The target was a HicB-like antitoxin domain protein from a Burkholderiaceae toxin-antitoxin system. Its site consisted of an exposed strand edge and an adjoining hydrophobic patch, bordered by charged side chains.

Target sequence: MQYPLYVRRDGTAGFRASFPDLPRAVVRGHSLDDLKRNAQEVVELMYDRSEQLIPAPTCSTSELQSLDMDDEQGIWMFIEINLTRVTSKAVNVQFSLPESLLQRIDAAAKKRHSTRSTFFTLAAVRELENLDEGPLL

Starting 72-residue minibinder: GKFNIEKLKLLKEVLEYFKEKKIIPKIYPGRFDGNFYLILKYKGNETFVFKFKNEEQYEKALEIVEEFKKEI

Here is the predicted structure of the unmutated complex.
């Protein structure tokens, strides 16, 4: 699943980054590879075996660039987060779907390095956020 | 906006990251809504988005990209 990071230089040989979608998630690294590894670990620490719902990623570049964290000193990086390594505490639910829709969902989840359950969770989180925020301009 | 040397340093560091991995990124220069963009992308792994409000800084960024292309 791709999440945006706002990346800045941190001294002469390091990087500092923030997830706009993950509150107070600050990541540091000595290289871009190190930054990516640390970003994955922060997501796992915050959400693996947690009752907290993983926030949906912001996909709109124009929305990202309007955020206060975009201070013109850094850049936007879209990174792959492996959500198959993150398991929320959950209640089992049962419902029915059209078979062709489920096949499309399973295919999309695989492409995103995600699971069926995480796919539904993120879709529901996005819909709940839309209901709370009103129209996005 | 202001001329931002830190973004040019970040651009060089991102290009060096690709060079060390022996990767040639897709490079998409563009103009949108009064801003100048440079997007670096490779096979759905990572995407880097550089926004410049200063045309002189953007032109320097394009020069850095052209020098990178000559080295590979």
């Amino acid at each position: 699943m791709q999440y945006p990071l706002y990346v800045r230089r941190d001294g002469t040989a390091g990087f500092r980054a923030s997830f706009p979608d993950l509150p107070r998630a600050v990541v540091r690294g000595h290289s871009l590879d190190d930054l990516k590894r640390n970003a994955q670990e922060v997501v796992e620490l915050m959400y693996d075996r947690s009752e907290q719902l993983i926030p949906a990623p912001t996909c709109s570049t124009s929305e990202l660039q309007s955020l206060d964290m975009d201070d013109e000193q850094g850049i936007w990086m879209f990174i792959e987060i492996n959500l198959t390594r993150v398991t929320s505490k959950a209640v089992n639910v049962q419902f029915s779907l059209p078979e062709s829709l489920l096949q499309r969902i399973d295919a999309a989840a695989k492409k995103r390095h995600s699971t069926r359950s995480t796919f539904f969770t993120l879709a529901a989180v996005r819909e709940l956020e839309n209901l709370d925020e009103g129209p996005l301009l | 906006g202001k001329f931002n040397i830190e973004k040019l340093k970040l651009l060089k560091e991102v290009l060096e990251y690709f060079k060390e991995k022996k990767i040639i990124p897709k490079i998409y220069p563009g103009r949108f809504d009064g801003n100048f963009y440079l997007i670096l992308k490779y096979k759905g792994n990572e995407t880097f988005v550089f926004k410049f409000k200063n045309e002189e800084q953007y032109e320097k960024a394009l020069e850095i990209v052209e020098e990178f292309k000559k080295e590979i």

All structures here were computed models of the target with its binder, and the binding outcomes were predicted from them, not measured.

The binder's third strand paired with the target's edge strand, binder Thr47 and Val49 making backbone hydrogen bonds to target Phe78 and Trp76. Its first helix lay across target Arg9, Phe15, Leu32 and Ile75. Each round mutated the best design so far, called the reference, and was judged against it.

## Round 1: Leu10

The first mutation was Leu10 to Glu, in the binder's first helix. The leucine had nestled among target Arg9, Phe15, Gly74 and Ile75.

Predicted affinity decreased sharply, and the starting design remained the reference. The variant could not be placed reliably on the target. Burying a carboxylate against Phe15 and Ile75 probably cost more than nearby Arg9 could repay.

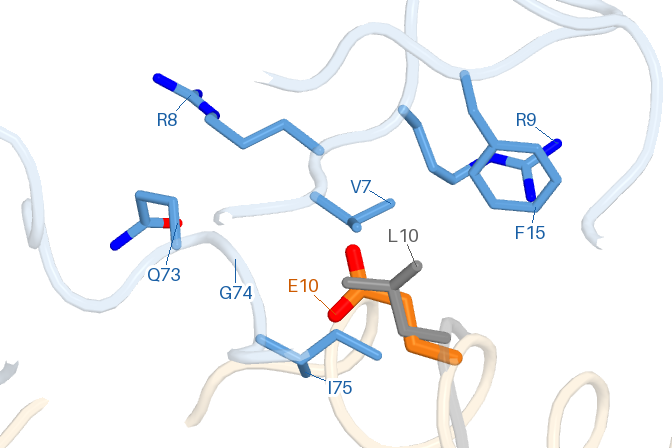
Binder Leu10 to Glu, with the old side chain in gray, the new one in orange, and target residues including Arg9, Phe15 and Ile75 in blue. Each close-up shows one of several predicted models, with close polar atoms joined by dashes; the text goes by what most predictions agree on, which may be fewer bonds.

## Round 2: Asn4, Leu10, Glu13 and Thr47

This round combined Asn4 to Lys, Leu10 to Asp, Glu13 to Lys and Thr47 to Lys. Leu10 had filled its pocket, Asn4 had hydrogen-bonded to the target's Glu72 backbone, Glu13 had engaged target Arg9 and Phe15, and Thr47 had rested on target Phe78.

Predicted affinity was far lower, and nothing was kept. Again no dependable pose emerged. An acid at position 10 was the natural suspect, though the other mutations could have contributed.

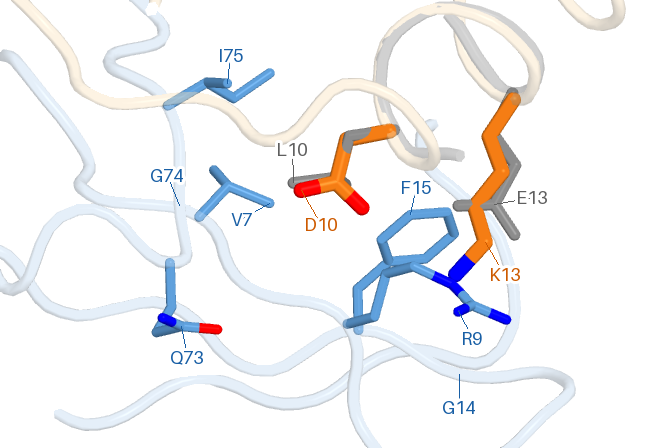
Binder Leu10 to Asp and Glu13 to Lys, laid onto the earlier design's pose near target Arg9, Phe15 and Ile75.

## Round 3: Leu10

Leu10 to Met replaced the same pocket leucine, beside target Phe15 and Ile75.

Predicted affinity was about the same, so the reference stood. Methionine gave up target Gly74 but reached Val7 and Arg8, retaining the other contacts. The pocket apparently accepted either hydrophobic shape.

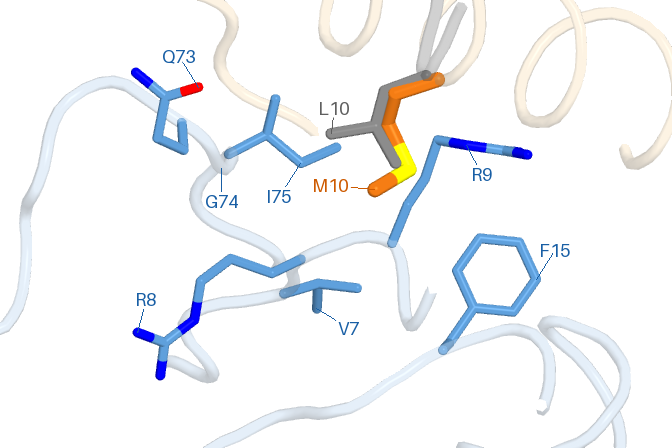
Binder Leu10 to Met among target Val7, Arg8, Arg9, Phe15 and Ile75.

## Round 4: Glu13, Tyr17, Phe48 and Lys51

The mutations were Glu13 to Asp, Tyr17 to His, Phe48 to His and Lys51 to Ala. On the helix, Glu13 had paired with target Arg9, while Tyr17 had covered target Leu32 and Asp33 and hydrogen-bonded to Lys36. On the strand, Phe48 had touched target Leu32 and Met77, and Lys51 had lain along target Gln65, forming salt bridges with Asp70 and Glu72.

Predicted affinity decreased, and the set was dropped. Asp13 preserved its salt bridge, but His17 lost target Lys36, His48 lost Leu32, and Ala51 only grazed Gln65. Any of these losses could have mattered.

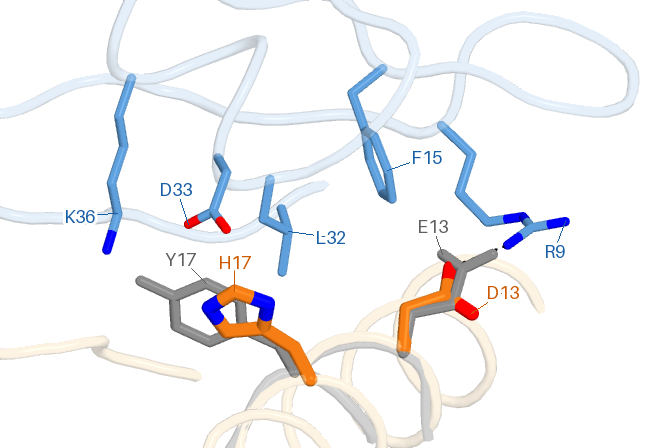
Binder Glu13 to Asp and Tyr17 to His, with target Arg9, Phe15, Leu32, Asp33 and Lys36.

## Round 5: Tyr17 and Phe48

Tyr17 to Phe came with Phe48 to Ile. Both original rings had contacted target Leu32, with the tyrosine also bonding to Lys36.

The pair had lower predicted affinity and was set aside. Phe17 retained the packing but lacked the hydroxyl for that bond, and Ile48 touched target Ile75 and Met77 without reaching Leu32. New contacts elsewhere, including binder Val14 against Leu32, evidently did not compensate.

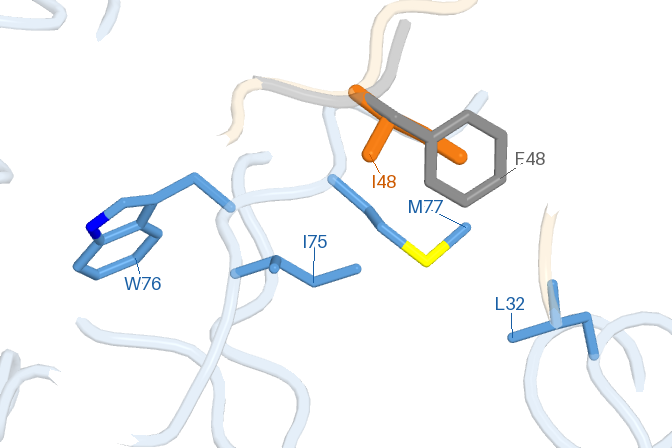
Binder Phe48 to Ile beside target Leu32, Ile75, Trp76 and Met77.

## Round 6: Glu13

Glu13 to Lys reversed the charge of a residue that had formed a salt bridge with target Arg9 and leaned on Phe15.

Predicted affinity was essentially unchanged, as was the reference. Lysine lost the bridge but still lay against Phe15, suggesting that this ion pair contributed little overall.

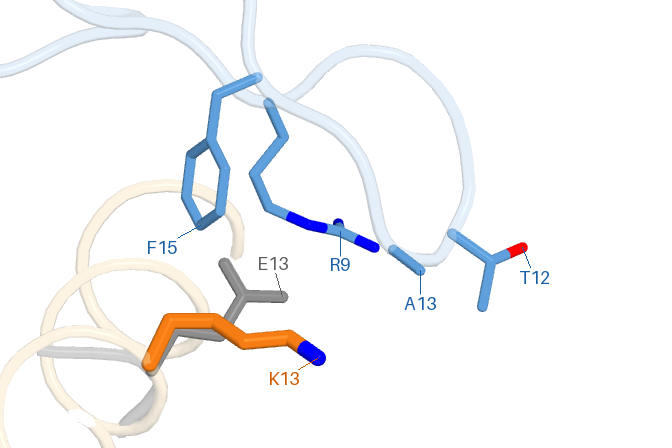
Binder Glu13 to Lys near target Arg9, Thr12 and Phe15.

## Round 7: Lys9

Lys9 to Leu altered a first-helix residue that had pressed against target Arg9, placing two positive charges close together.

Predicted affinity increased, and this variant became the reference. Leucine still touched the arginine, so the likely benefit was removing repulsion while preserving packing.

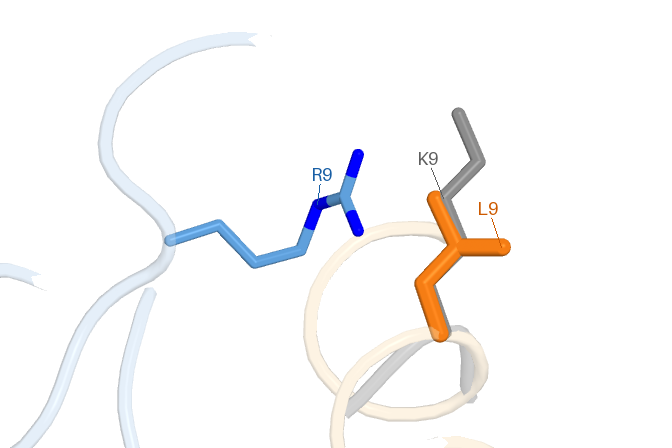
Binder Lys9 to Leu next to target Arg9.

## Round 8: Tyr17 and Tyr37

Tyr17 to Met was paired with Tyr37 to Leu. Tyr17 had spanned target Leu32, Asp33 and Lys36, while Tyr37, on the second strand, had both touched and hydrogen-bonded to target Gln65.

Predicted affinity was lower, and both tyrosines stayed. Met17 held only Leu32, and Leu37 scarcely reached Gln65. Each replacement lacked tyrosine's broad ring and polar tip, a plausible cost at either site.

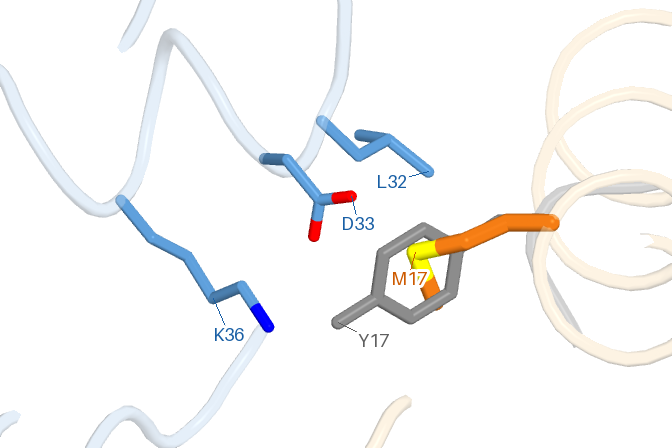
Binder Tyr17 to Met facing target Leu32, Asp33 and Lys36.

## Round 9: Leu10, Glu13, Lys43 and Gln57

Leu10 to Met and Glu13 to Lys returned, together with Lys43 to Glu and Gln57 to Glu. The first two positions had contacted target Arg9 and Phe15. Lys43, in a loop, and Gln57, in the second helix, had made no persistent target contact.

The combination gave higher predicted affinity, and all four mutations entered the reference. Met10 again reached target Val7, Lys13 kept Phe15 without the salt bridge, and binder Phe48 picked up target Ile75. Neither new glutamate engaged the target steadily. Since Met10 and Lys13 had each been neutral in the starting design, the contacts did not clearly explain the gain.

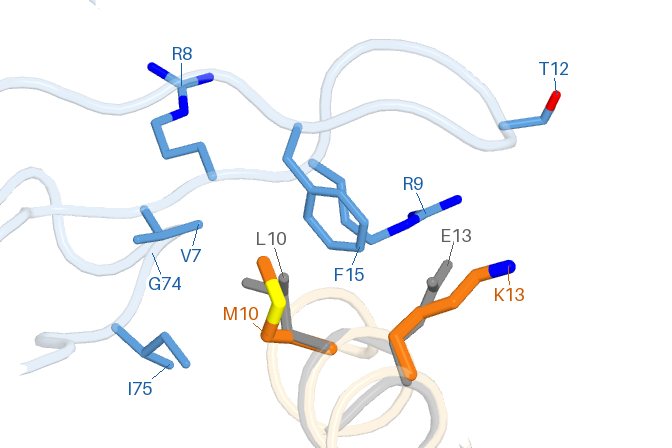
Binder Leu10 to Met and Glu13 to Lys, with target Val7, Arg9, Phe15 and Ile75.

## Round 10: Lys7 and Phe48

Lys7 to His accompanied Phe48 to Ile. Lys7 had formed a salt bridge with target Glu72, and Phe48 had covered target Leu32, Ile75 and Met77.

A large decrease in predicted affinity left the reference in place. His7 traded the bridge for hydrogen bonds to the target backbone at Glu72 and Gly74, while Ile48 retained only Met77. Thinner packing at position 48 would fit round 5, although neither round isolated it.

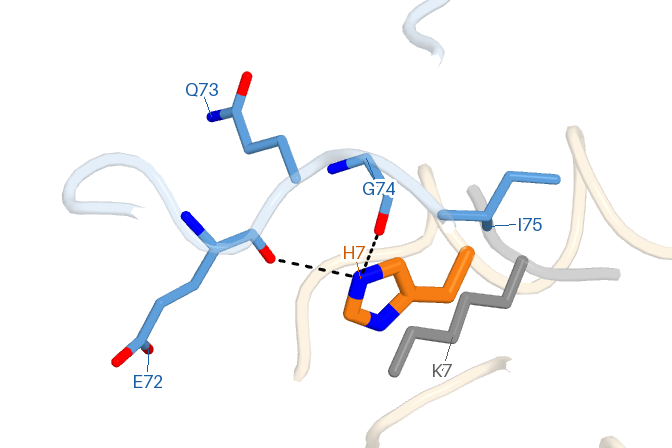
Binder Lys7 to His beside target Glu72, Gln73 and Gly74.

## Round 11: Glu6 and Tyr17

Glu6 to Trp and Tyr17 to Ile both changed the first helix. Glu6 had paired with target Arg9, and Tyr17 had contacted target Leu32 and Lys36.

Predicted affinity was much lower, so neither was retained. Trp6 spread over target Val7, Arg8, Arg9, Phe15 and Gly74, but the salt bridge vanished, and binder Leu9 and Met10 each lost some packing. Ile17 hardly met Leu32. The indole may have crowded its neighbours while isoleucine left the tyrosine's space underfilled.

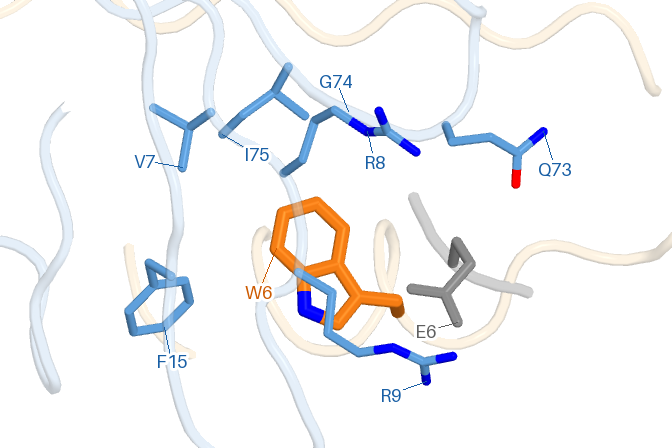
Binder Glu6 to Trp with target Val7, Arg8, Arg9, Phe15 and Gly74.

## Round 12: Glu6 and Glu46

Glu6 to Gln and Glu46 to Phe replaced two acids. Glu6 had bridged to target Arg9, while Glu46, on the third strand, had bridged to target Lys36 and touched Met77.

Predicted affinity decreased, and the reference kept its glutamates. Gln6 still hydrogen-bonded to Arg9, and Phe46 contacted target Leu32, Lys36, Met77 and Ile79. The added packing apparently did not offset losing both salt bridges and binder Tyr17's bond to Lys36.

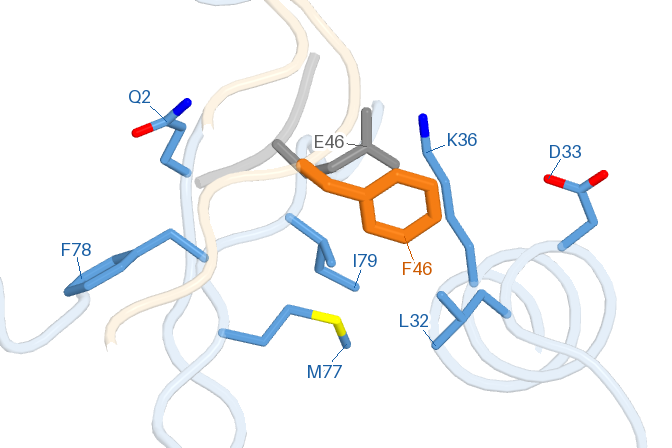
Binder Glu46 to Phe among target Leu32, Lys36, Met77 and Ile79.

## Round 13: Lys51 and Phe68

Lys51 to Arg was joined by Phe68 to Trp. In this reference, Lys51 had touched target Gln65 and paired with Glu72. Phe68, in the second helix, had no lasting target contact.

Predicted affinity was higher, and both mutations were carried forward. Arg51 stayed against Gln65 but paired with target Asp70. Binder Lys7 and Asn45 gained hydrogen bonds to the target backbone at Glu72 and Glu80, respectively. Arginine's reach may have suited this acidic loop, though Trp68, still off the interface, could have helped indirectly.

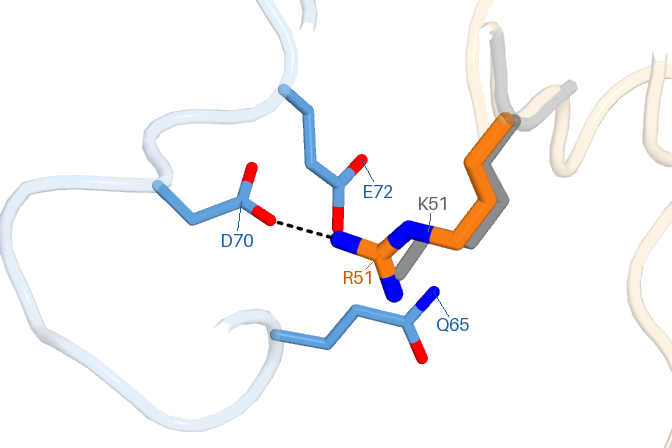
Binder Lys51 to Arg near target Gln65, Asp70 and Glu72.

## Round 14: Glu46, Thr47, Phe48 and Lys53

The third strand and following loop received Glu46 to Leu, Thr47 to Phe, Phe48 to Val and Lys53 to His. Glu46 and Lys53 had formed salt bridges with target Lys36 and Glu72. Thr47 had met target Phe78, and Phe48 had met Leu32 and Met77.

Predicted affinity decreased greatly, and all four were discarded. Phe47 preserved its backbone pairing, but Leu46 made only glancing contacts, Val48 exchanged target Leu32 for Ile75, and His53 hydrogen-bonded to Glu72 in place of the bridge. Lost charge pairing and a smaller residue 48 probably shared the cost.

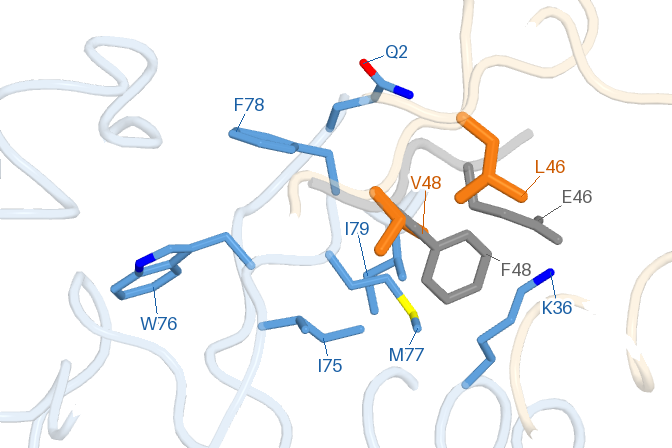
Binder Glu46 to Leu and Phe48 to Val, with target Lys36, Ile75, Met77 and Phe78.

## Round 15: Phe48

Phe48 to Glu changed only the ring that had rested on target Leu32 and Met77.

Predicted affinity was far lower, and phenylalanine stayed. Glutamate touched just Met77, and the backbone bond from binder Asn45 to target Glu80 disappeared. As at position 10, placing a charge against hydrophobic surface was the likely penalty.

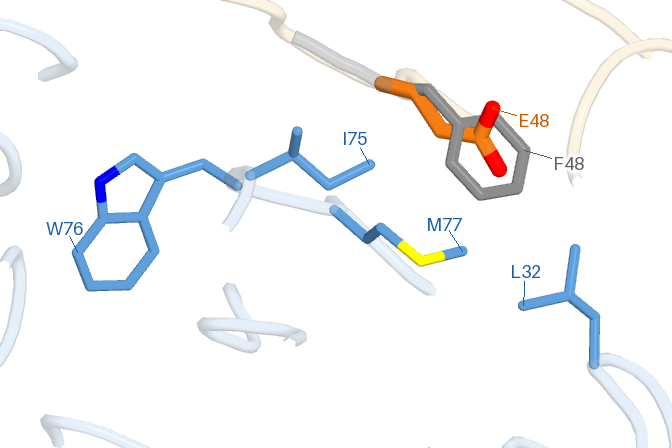
Binder Phe48 to Glu beside target Leu32, Ile75 and Met77.

## Round 16: Thr47 and Val49

Thr47 to Glu and Val49 to Tyr changed two strand-pairing residues, both of which had leaned on target Phe78.

With predicted affinity lower, the reference held. Both positions kept their backbone bonds, but Tyr49 left Phe78 for target Thr61 and Trp76. It also hydrogen-bonded to target Gln65 while binder Tyr37 lost its bond there, so it may have displaced useful contacts. The share due to Glu47 was unresolved.

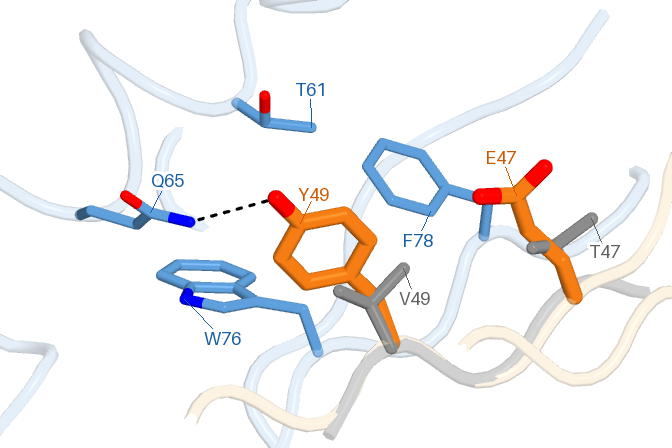
Binder Val49 to Tyr and Thr47 to Glu, with target Thr61, Gln65, Trp76 and Phe78.

## The final design and the target's preferences

The round 13 design was the best overall, with a confidently modelled interface and far higher predicted affinity than the start. It carried Lys9 to Leu, Leu10 to Met, Glu13 to Lys, Lys43 to Glu, Lys51 to Arg, Gln57 to Glu and Phe68 to Trp.

Final sequence: GKFNIEKLLMLKKVLEYFKEKKIIPKIYPGRFDGNFYLILKYEGNETFVFRFKNEEEYEKALEIVEEWKKEI

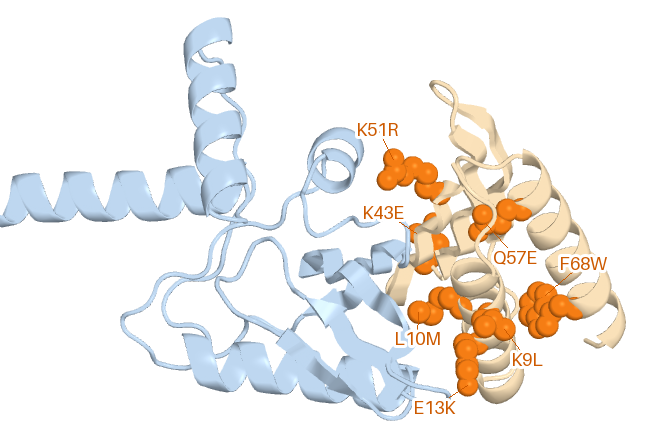
The whole final complex, with the target in pale blue, the binder in pale orange, and side chains that differ from the start as orange spheres.

The predictions favored a binder that paired with the target's edge strand and covered the neighbouring patch with two hydrophobic anchors: Leu or Met at position 10, against target Phe15 and Ile75, and Phe at 48, spanning target Leu32 and Met77. Beside target Arg9, they preferred uncharged Leu at binder position 9, the only gain traced to a single mutation. Position 13 accepted either Glu or Lys.

Combined mutations gave more tentative support for the rim: binder Tyr17 and Tyr37 facing target Lys36 and Gln65, binder Glu6 and Glu46 opposite target Arg9 and Lys36, and binder Lys7, Arg51 and Lys53 along the target's acidic loop. Compact Thr47 and Val49 appeared to suit target Phe78.

The predictions disfavored acids at either anchor, a positive charge at position 9, and variants that shrank the aromatic residues at 17 or 48. Variants that gained bulky contacts while sacrificing existing salt bridges or hydrogen bonds also had lower predicted affinity.